Mutating a minibinder against a DUF4174 domain-containing protein

The target was a DUF4174 domain-containing protein from Algibacter mikhailovii.

Target sequence: MFIKVNGQHLDNYKWKNRILIVKTLNENSPKYKAQLKEFKNAFSELKERKLILFLIVGDKYQKIDGDALEINTTWKSLEDKHKNISDDSDDFEVVLIGLDGGIKLKKQDVLTTKELYNVIDRMPMRLNELKHKK

Starting binder: MSPELAARARQDADDAKALVANLEETLRASRGVSEAALRDLRRQISMLRSIHRRLTSGSERDAREGIRLFDDFAFIYGDN

Modelled complex:
């Protein structure tokens, strides 16, 4: 399945970054707010795992690729007029895409950092990264 | 060579190049890692560069072999 955000094919990140997409119809969603809170102090760990975060709220998105969760006031419109990145039209969704471009996890509830790290840290390329780290 | 084979070889070449850059970043960030581990990482990079050369050579035989070798590498080291 190919996912397209603002004229970018996510294939541009293939083998460079893992991608986490947090999608909600409405920025006031309790699950969305809880998800942002879950990652507030985790960005060094996300960056270590080469993870890029995309926030999709309604028909707009923002890529978060700095050293902290910094949500600015400027959002970009989704190139595709479809408001969902999956076949299901749910209020809240989190999708993890691996280095190979494949969907590794998709859920409609808050994804804890523990669950996220457990999924990533079992992947063969992550094990290779860990082998060449300390 | 068929357009389908050429397109696959080009995609895998782009992927191999991206993986080289990824592993080179890992190499630059390595700290306190044994010489054996560093040699292994450099070996992986060298293998990918060789695969990339096959994928971009223009030869149908090299394209097929490069695709096969990249699939093997990705199976071992992929996020599957």
């Amino acid at each position: 399945m190919f996912i397209k955000v603002n004229g970018q094919h996510l294939d541009n990140y293939k083998w460079k970054n893992r991608i986490l997409i947090v999608k909600t119809l409405n920025e006031n969603s309790p699950k969305y707010k809880a998800q942002l809170k879950e990652f507030k102090n985790a960005f060094s760990e996300l960056k270590e795992r080469k993870l890029i975060l995309f926030l999709i709220v309604g028909d707009k998105y923002q890529k978060i690729d700095g050293d902290a969760l910094e949500i600015n006031t400027t959002w970009k419109s989704l190139e595709d007029k479809h408001k969902n990145i999956s076949d299901d039209s749910d209020d809240f969704e989190v999708v993890l895409i691996g280095l190979d471009g494949g969907i590794k996890l998709k859920k409609q509830d808050v994804l804890t950092t523990k669950e996220l790290y457990n999924v990533i840290d079992r992947m063969p390329m992550r094990l290779n990264e860990l082998k060449h780290k300390k | 060579m068929s357009p389908e084979l050429a397109a696959r070889a080009r995609q895998d070449a782009d992927d191999a190049k991206a993986l080289v850059a990824n592993l080179e970043e890992t190499l630059r960030a390595s700290r306190g890692v044994s010489e054996a581990a560093l040699r292994d990482l450099r070996r992986q990079i060298s293998m990918l560069r060789s695969i990339h050369r096959r994928l971009t050579s223009g030869s149908e035989r090299d394209a097929r072999e490069g695709i096969r070798l990249f699939d093997d590498f990705a199976f071992i080291y992929g996020d599957n």

Every structure and binding outcome here was predicted from a modelled interface, not measured.

1. Asn80His changed the binder's C-terminal residue, which grazed target Asp100, Lys104 and Pro124. Introducing it raised predicted binding, and the mutation was carried forward. His80 made only glancing contact with target Lys104, Met123 and Pro124, so the contacts did not explain the gain.

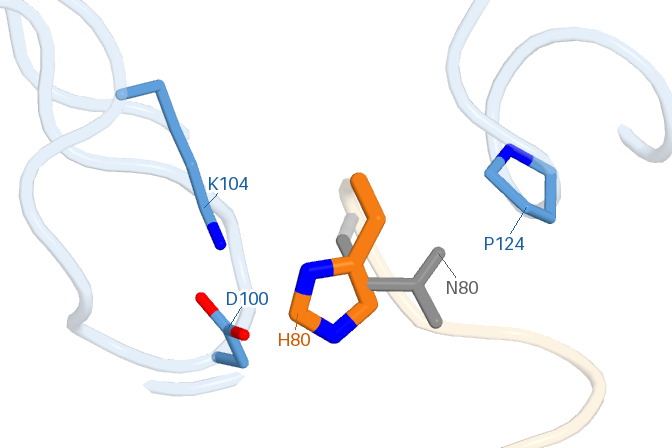
Asn80His near target Asp100, Lys104 and Pro124, with the old side chain gray, the new one orange and target residues blue. These views use one predicted model apiece and draw its polar contacts as dashes; the text follows the consensus of the predictions, so the two can differ.

2. Leu19Ala/Ser30Leu/Ala37Asp changed a helix 1 leucine lying against target Trp15, plus a loop serine and a helix 2 alanine, both hydrogen-bonded to target His132. This mutant outperformed the best design so far in the prediction, and all three mutations were kept. Ala19 still met target Trp15, Leu30 rested on target Lys131 and His132, and Asp37 formed salt bridges with target Lys131 and Lys134. Target Lys50 exchanged a hydrogen bond with binder Thr26 for a salt bridge with binder Glu25. Added packing and complementary charge probably helped, though no mutation could be credited alone.

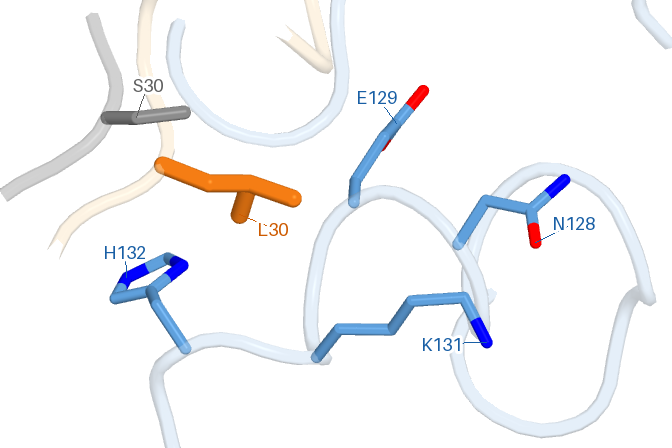
Ser30Leu with target Asn128, Glu129, Lys131 and His132.

3. Gly32Asn/Arg54Lys/Phe75Trp altered binder positions in a loop, helix 2 and helix 3, none in lasting contact with the target. Predicted binding was about level with the best design so far, and the mutant was set aside. The new residues also stayed out of the interface, presumably why they mattered little.

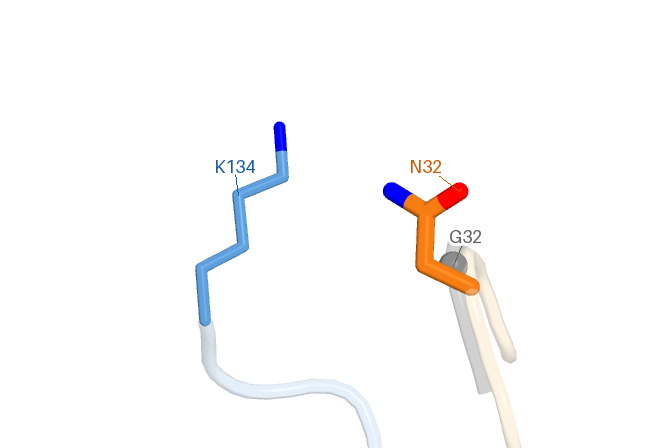
Gly32Asn with target Lys134.

4. Ala19Gln/Leu41Asn/Gly78Ala was examined next. Binder Ala19 had touched target Trp15, Leu41 in helix 2 had leaned on target Asn128 and Lys131, and loop residue Gly78 had brushed target Trp15, Asp100 and Pro124. Predicted binding was greatly diminished, and the mutant could not be placed reliably. Polar groups at packing positions, or lost glycine flexibility, could have been responsible.

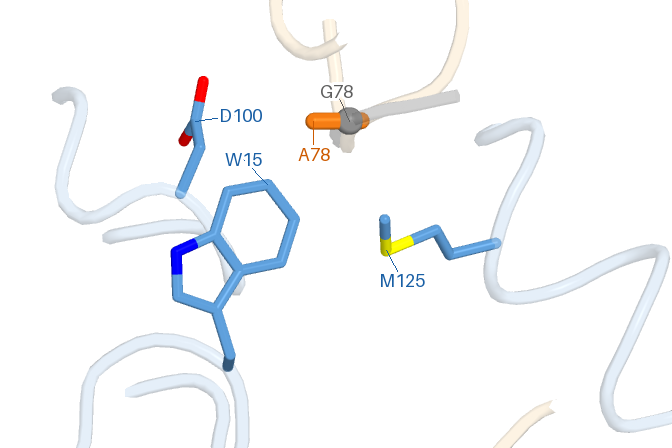
Gly78Ala with target Trp15, Asp100 and Met125.

5. Asn22Gly removed a helix 1 side chain that hydrogen-bonded to the target's Trp15 backbone and Lys50 and lay against its Met125. The mutation seemed to diminish affinity in the model. Gly22 scarcely reached target Lys50, and binder Glu25 lost its salt bridge to that lysine, although binder Phe73 picked up target Met125. The amide, both a donor and an acceptor, had probably anchored this stretch, and glycine may also have loosened the helix.

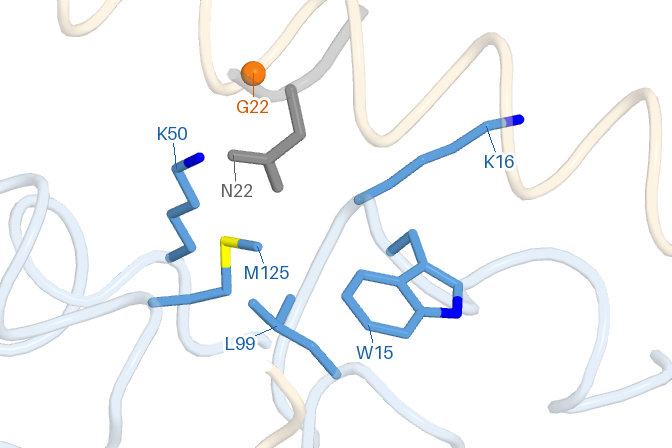
Asn22Gly with target Trp15, Lys50 and Met125.

6. Asp15Glu/Asn22Ser/Leu30Ala changed the same asparagine, the leucine on target Lys131 and His132, and a helix 1 aspartate that paired with target Lys14 and touched target Trp15. The target was predicted to find this mutant a far looser partner. No dependable binding mode emerged. Serine may have been too short for the asparagine's hydrogen bonds and alanine too small for the leucine's packing, but the three effects could not be separated.

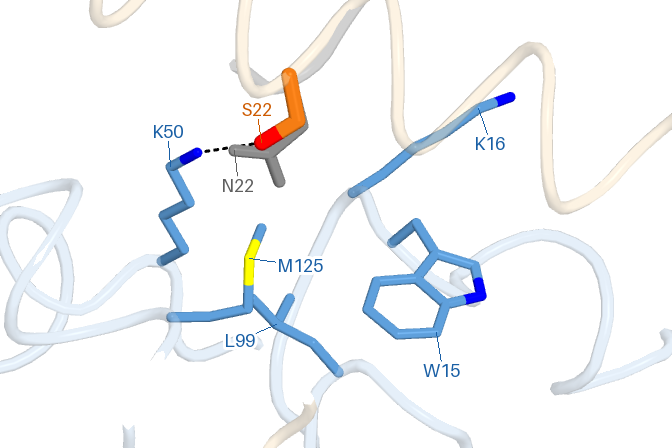
Asn22Ser with target Trp15, Lys50 and Met125.

7. Ala18Phe/Leu30Ser/Ile76Tyr replaced a helix 1 alanine against target Lys16, the leucine on target Lys131 and His132, and a helix 3 isoleucine skimming target Pro124. Introducing these mutations sharply lowered predicted binding. Both aromatics merely kept the old contacts, while Ser30 held only target His132. Target Lys131 also lost its salt bridge with binder Asp37 and its packing with binder Leu41, suggesting that Leu30 had helped seat its neighbours, though the added aromatic bulk may have contributed.

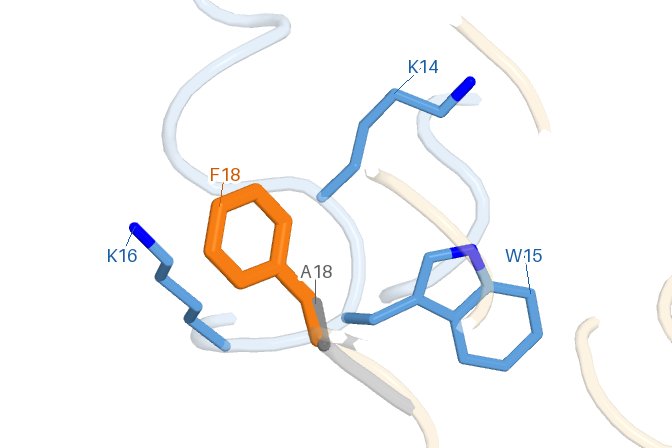
Ala18Phe with target Lys14, Trp15 and Lys16.

8. Asp40Ser/Ala74Pro changed a helix 2 aspartate salt-bridged to target Lys131 and a helix 3 alanine against target Trp15. The best design so far remained much the better predicted binder. The mutant had no convincing placement on the target. Serine lacked the charge, and proline, with no backbone NH, probably disturbed helix 3; either might have sufficed.

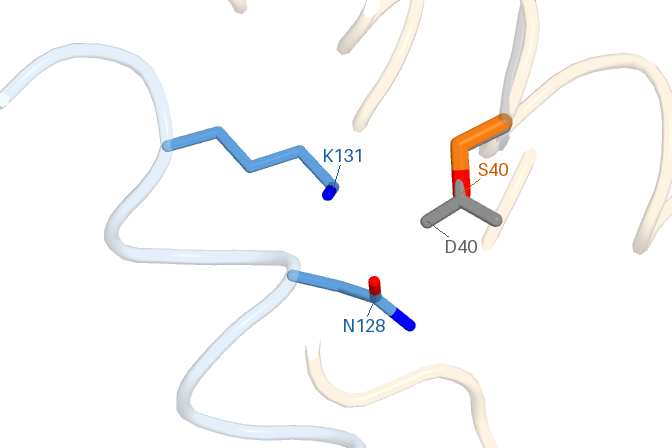
Asp40Ser with target Asn128 and Lys131, the mutant laid onto the earlier design's pose.

9. Ala18Asn/Phe73Tyr/Asp79Gly changed the alanine on target Lys16, a helix 3 phenylalanine on target Trp15, and an aspartate in the binder's tail. That aspartate had lain against the target's Gly98 and Met123, paired with its Arg18, and hydrogen-bonded to its Leu99 backbone and Lys104. Predicted binding fell far below the best design so far. Asn18 gained a hydrogen bond to the target's Lys14 backbone and Tyr73 stayed on target Trp15, but Gly79 retained only the bond from its own backbone to target Lys104. Losing the carboxylate was the likeliest cause, though it was not tested alone.

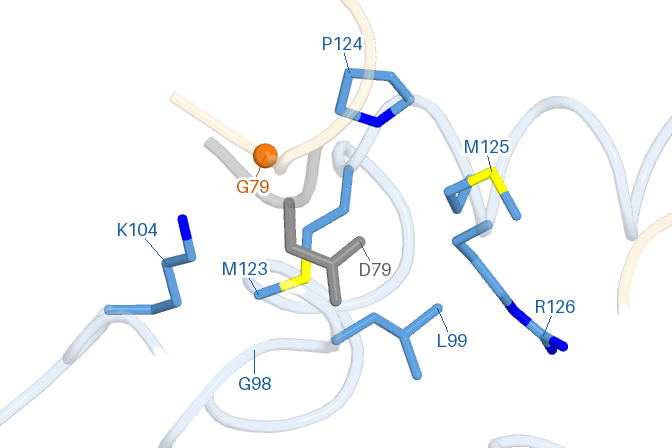
Asp79Gly with target Gly98, Leu99, Lys104 and Met123.

10. Asn22Val/Asp37Leu/His80Thr was examined next. It replaced the asparagine bonded to target Trp15 and Lys50, the aspartate paired with target Lys131 and Lys134, and the binder's lightly engaged terminal histidine. Computed binding was severely diminished, leaving no trustworthy complex to inspect. Valine and leucine could not supply those hydrogen bonds and salt bridges, which plausibly accounted for much of the loss.

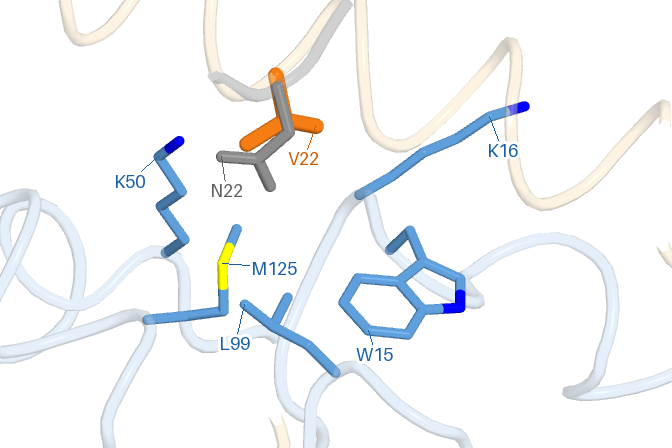
Asn22Val with target Trp15, Lys50 and Met125, the mutant laid onto the earlier design's pose.

11. Leu30Arg changed only the loop leucine resting on target Lys131 and His132. It appeared to diminish predicted affinity greatly. Arg30 found no stable partner on the target. The nonpolar packing was gone, and a positive charge was probably unwelcome beside target Lys131 and Lys134.

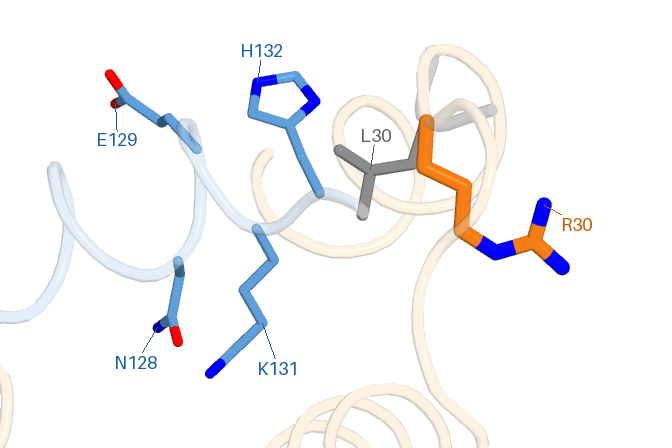
Leu30Arg with target Asn128, Glu129, Lys131 and His132.

12. Phe70Arg/Ile76Glu put charges into helix 3, where the phenylalanine had contacted target Trp15 and the isoleucine had just reached target Pro124. The modelled mutant was a far looser partner. Glu76 met target Leu99, but Arg70 made no lasting contact, the binder shifted, and its Asn22 and Glu25 lost their bonds to target Lys50. Removing aromatic packing from the tryptophan may have unseated the binder, although Glu76 could have shared the blame.

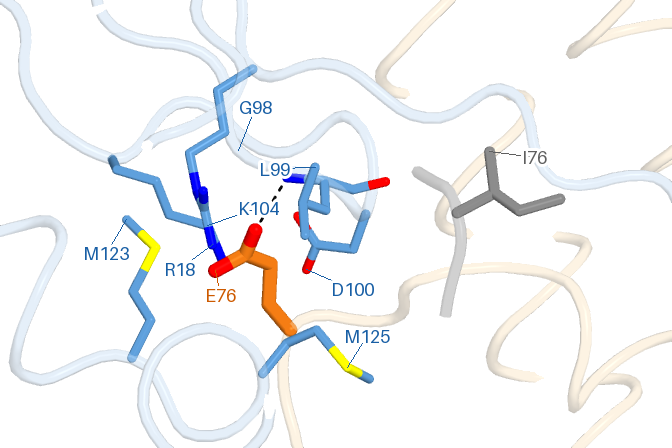
Ile76Glu with target Arg18, Leu99 and Asp100, the old binder laid onto the new pose.

13. Asp40Gly/Phe73Trp replaced an aspartate paired with target Lys131 and enlarged a ring lying on target Trp15. Introducing the pair lowered predicted binding steeply. Trp73 reached target Trp15 and Met125, but Gly40 lost the salt bridge, and binder Leu41, Gln44 and Ala74 parted from target Lys131, Asn128 and Trp15, respectively. Glycine probably weakened the hold of helix 2, while the larger ring may have crowded its neighbour.

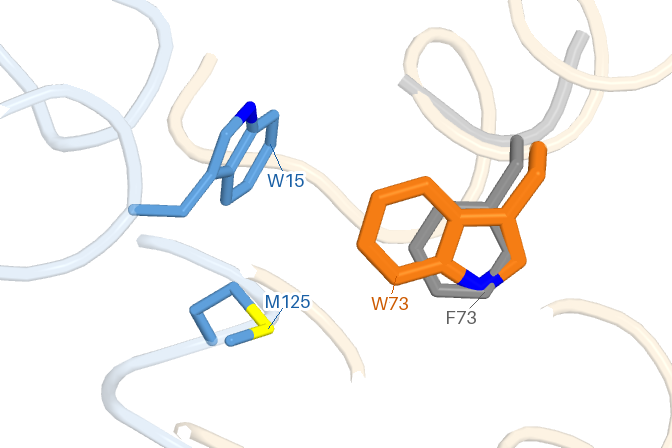
Phe73Trp with target Trp15 and Met125.

14. Asp79Glu lengthened the tail acid that engaged target Arg18, Gly98, Leu99, Lys104 and Met123. The best design so far remained the better predicted binder. Glu79 kept all those interactions and added target Met125, so the contacts did not explain the decline. The longer, more flexible side chain may have cost more to hold in place.

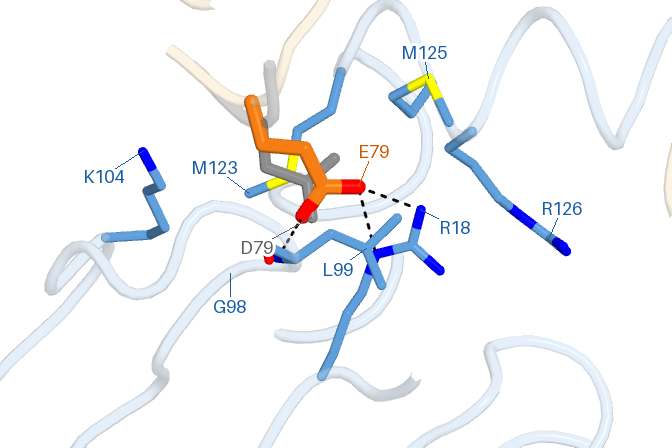
Asp79Glu with target Arg18, Leu99, Lys104, Met123 and Met125.

15. Phe73Met exchanged a binder ring on target Trp15 for a flexible, nonpolar chain. Predicted binding was far down against the best design so far, and the model gave no reliable arrangement of the complex. As a lone mutation, it suggested that hydrophobicity was not enough here and that the flat ring mattered, either against the tryptophan or within the binder's own fold.

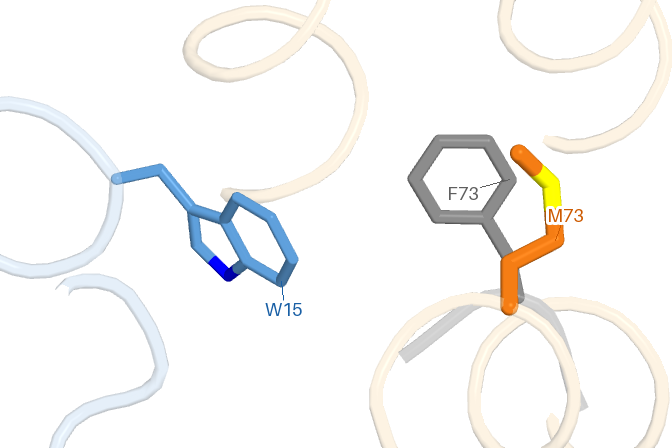
Phe73Met with target Trp15, the mutant laid onto the earlier design's pose.

16. Asp15His/Leu41Val was examined next. The aspartate had paired with target Lys14 and touched target Trp15, and the leucine had rested on target Asn128 and Lys131. Predicted binding was enhanced, and both mutations were kept. His15 gave up the salt bridge but retained the packing and hydrogen-bonded to the side chain and backbone of target Asp11, which binder Gln11 now also engaged. Val41 preserved the leucine's contacts, and binder Thr26 settled against target Asn128 and Glu129. The new hydrogen bonds may have outweighed the lost ion pair, though the smaller valine could also have improved the fit.

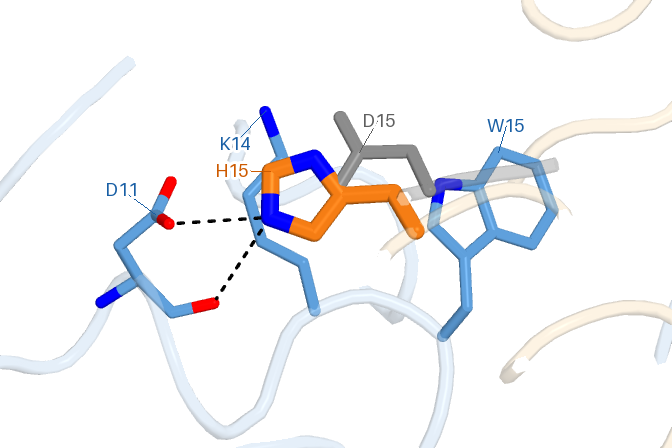
Asp15His with target Asp11, Lys14 and Trp15.

17. Ala19Leu/Asp37Ala restored two starting residues, replacing the alanine on target Trp15 and the aspartate paired with target Lys131 and Lys134. This seemed to diminish modelled affinity greatly. Leu19 reached target Trp15 and Met125, while Ala37 touched target Lys131 without any salt bridge. The binder shifted, its His15 losing the target's Asp11 backbone and its Asn22 losing target Met125. Lost charge pairing, extra bulk at binder position 19, or both probably lay behind the drop.

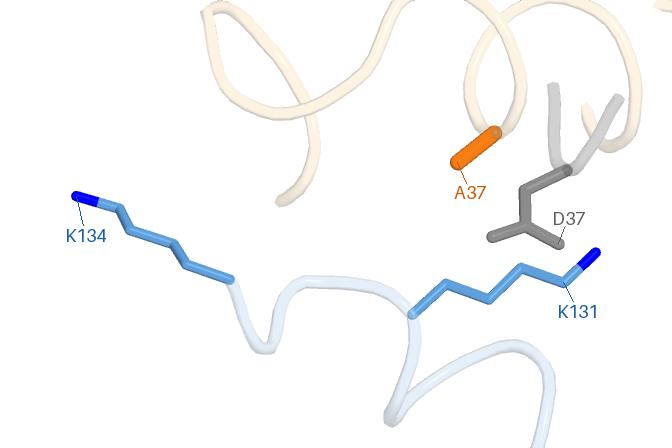
Asp37Ala with target Lys131 and Lys134.

The best design overall was mutant 16, carrying Asp15His/Leu19Ala/Ser30Leu/Ala37Asp/Leu41Val/Asn80His. It was predicted to bind far better than the starting design, with a confidently modelled interface.

Final binder: MSPELAARARQDADHAKAAVANLEETLRALRGVSEADLRDVRRQISMLRSIHRRLTSGSERDAREGIRLFDDFAFIYGDH

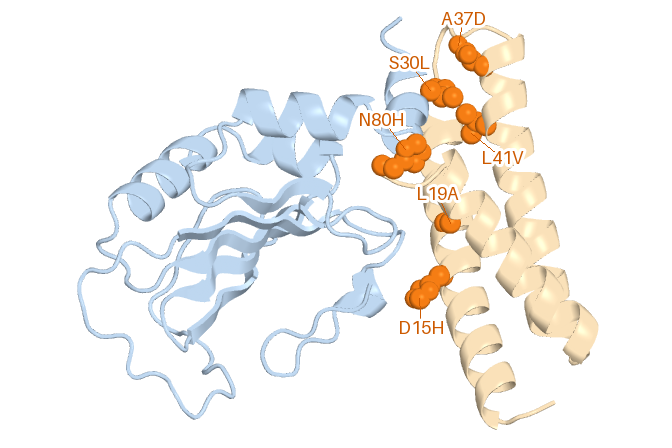
The final complex, with the target pale blue, the binder pale orange and side chains that differ from the start as orange spheres.

The predictions favored a binder that surrounded target Trp15 with phenylalanines at 70 and 73 and small alanines at 19 and 74. Nearby, they favored the amide of binder Asn22, linking the target's Trp15 backbone and Lys50, and binder His15 facing target Asp11, although His15 was tested only alongside Val41. Along the target's stretch from Asn128 to Lys134, they favored nonpolar packing from binder Leu30 and Val41, with acids at 37 and 40 to meet the lysines. In the binder's tail, they preferred aspartate to glutamate at 79, against target Arg18, and histidine to asparagine at 80.

Single mutations argued against glycine at binder position 22, arginine at 30 and methionine at 73. Combined mutants warned, less specifically, against removing the acids at 37, 40 or 79 and against putting proline or charge into the contact face of helix 3. Extra contacts alone did not guarantee better predicted binding.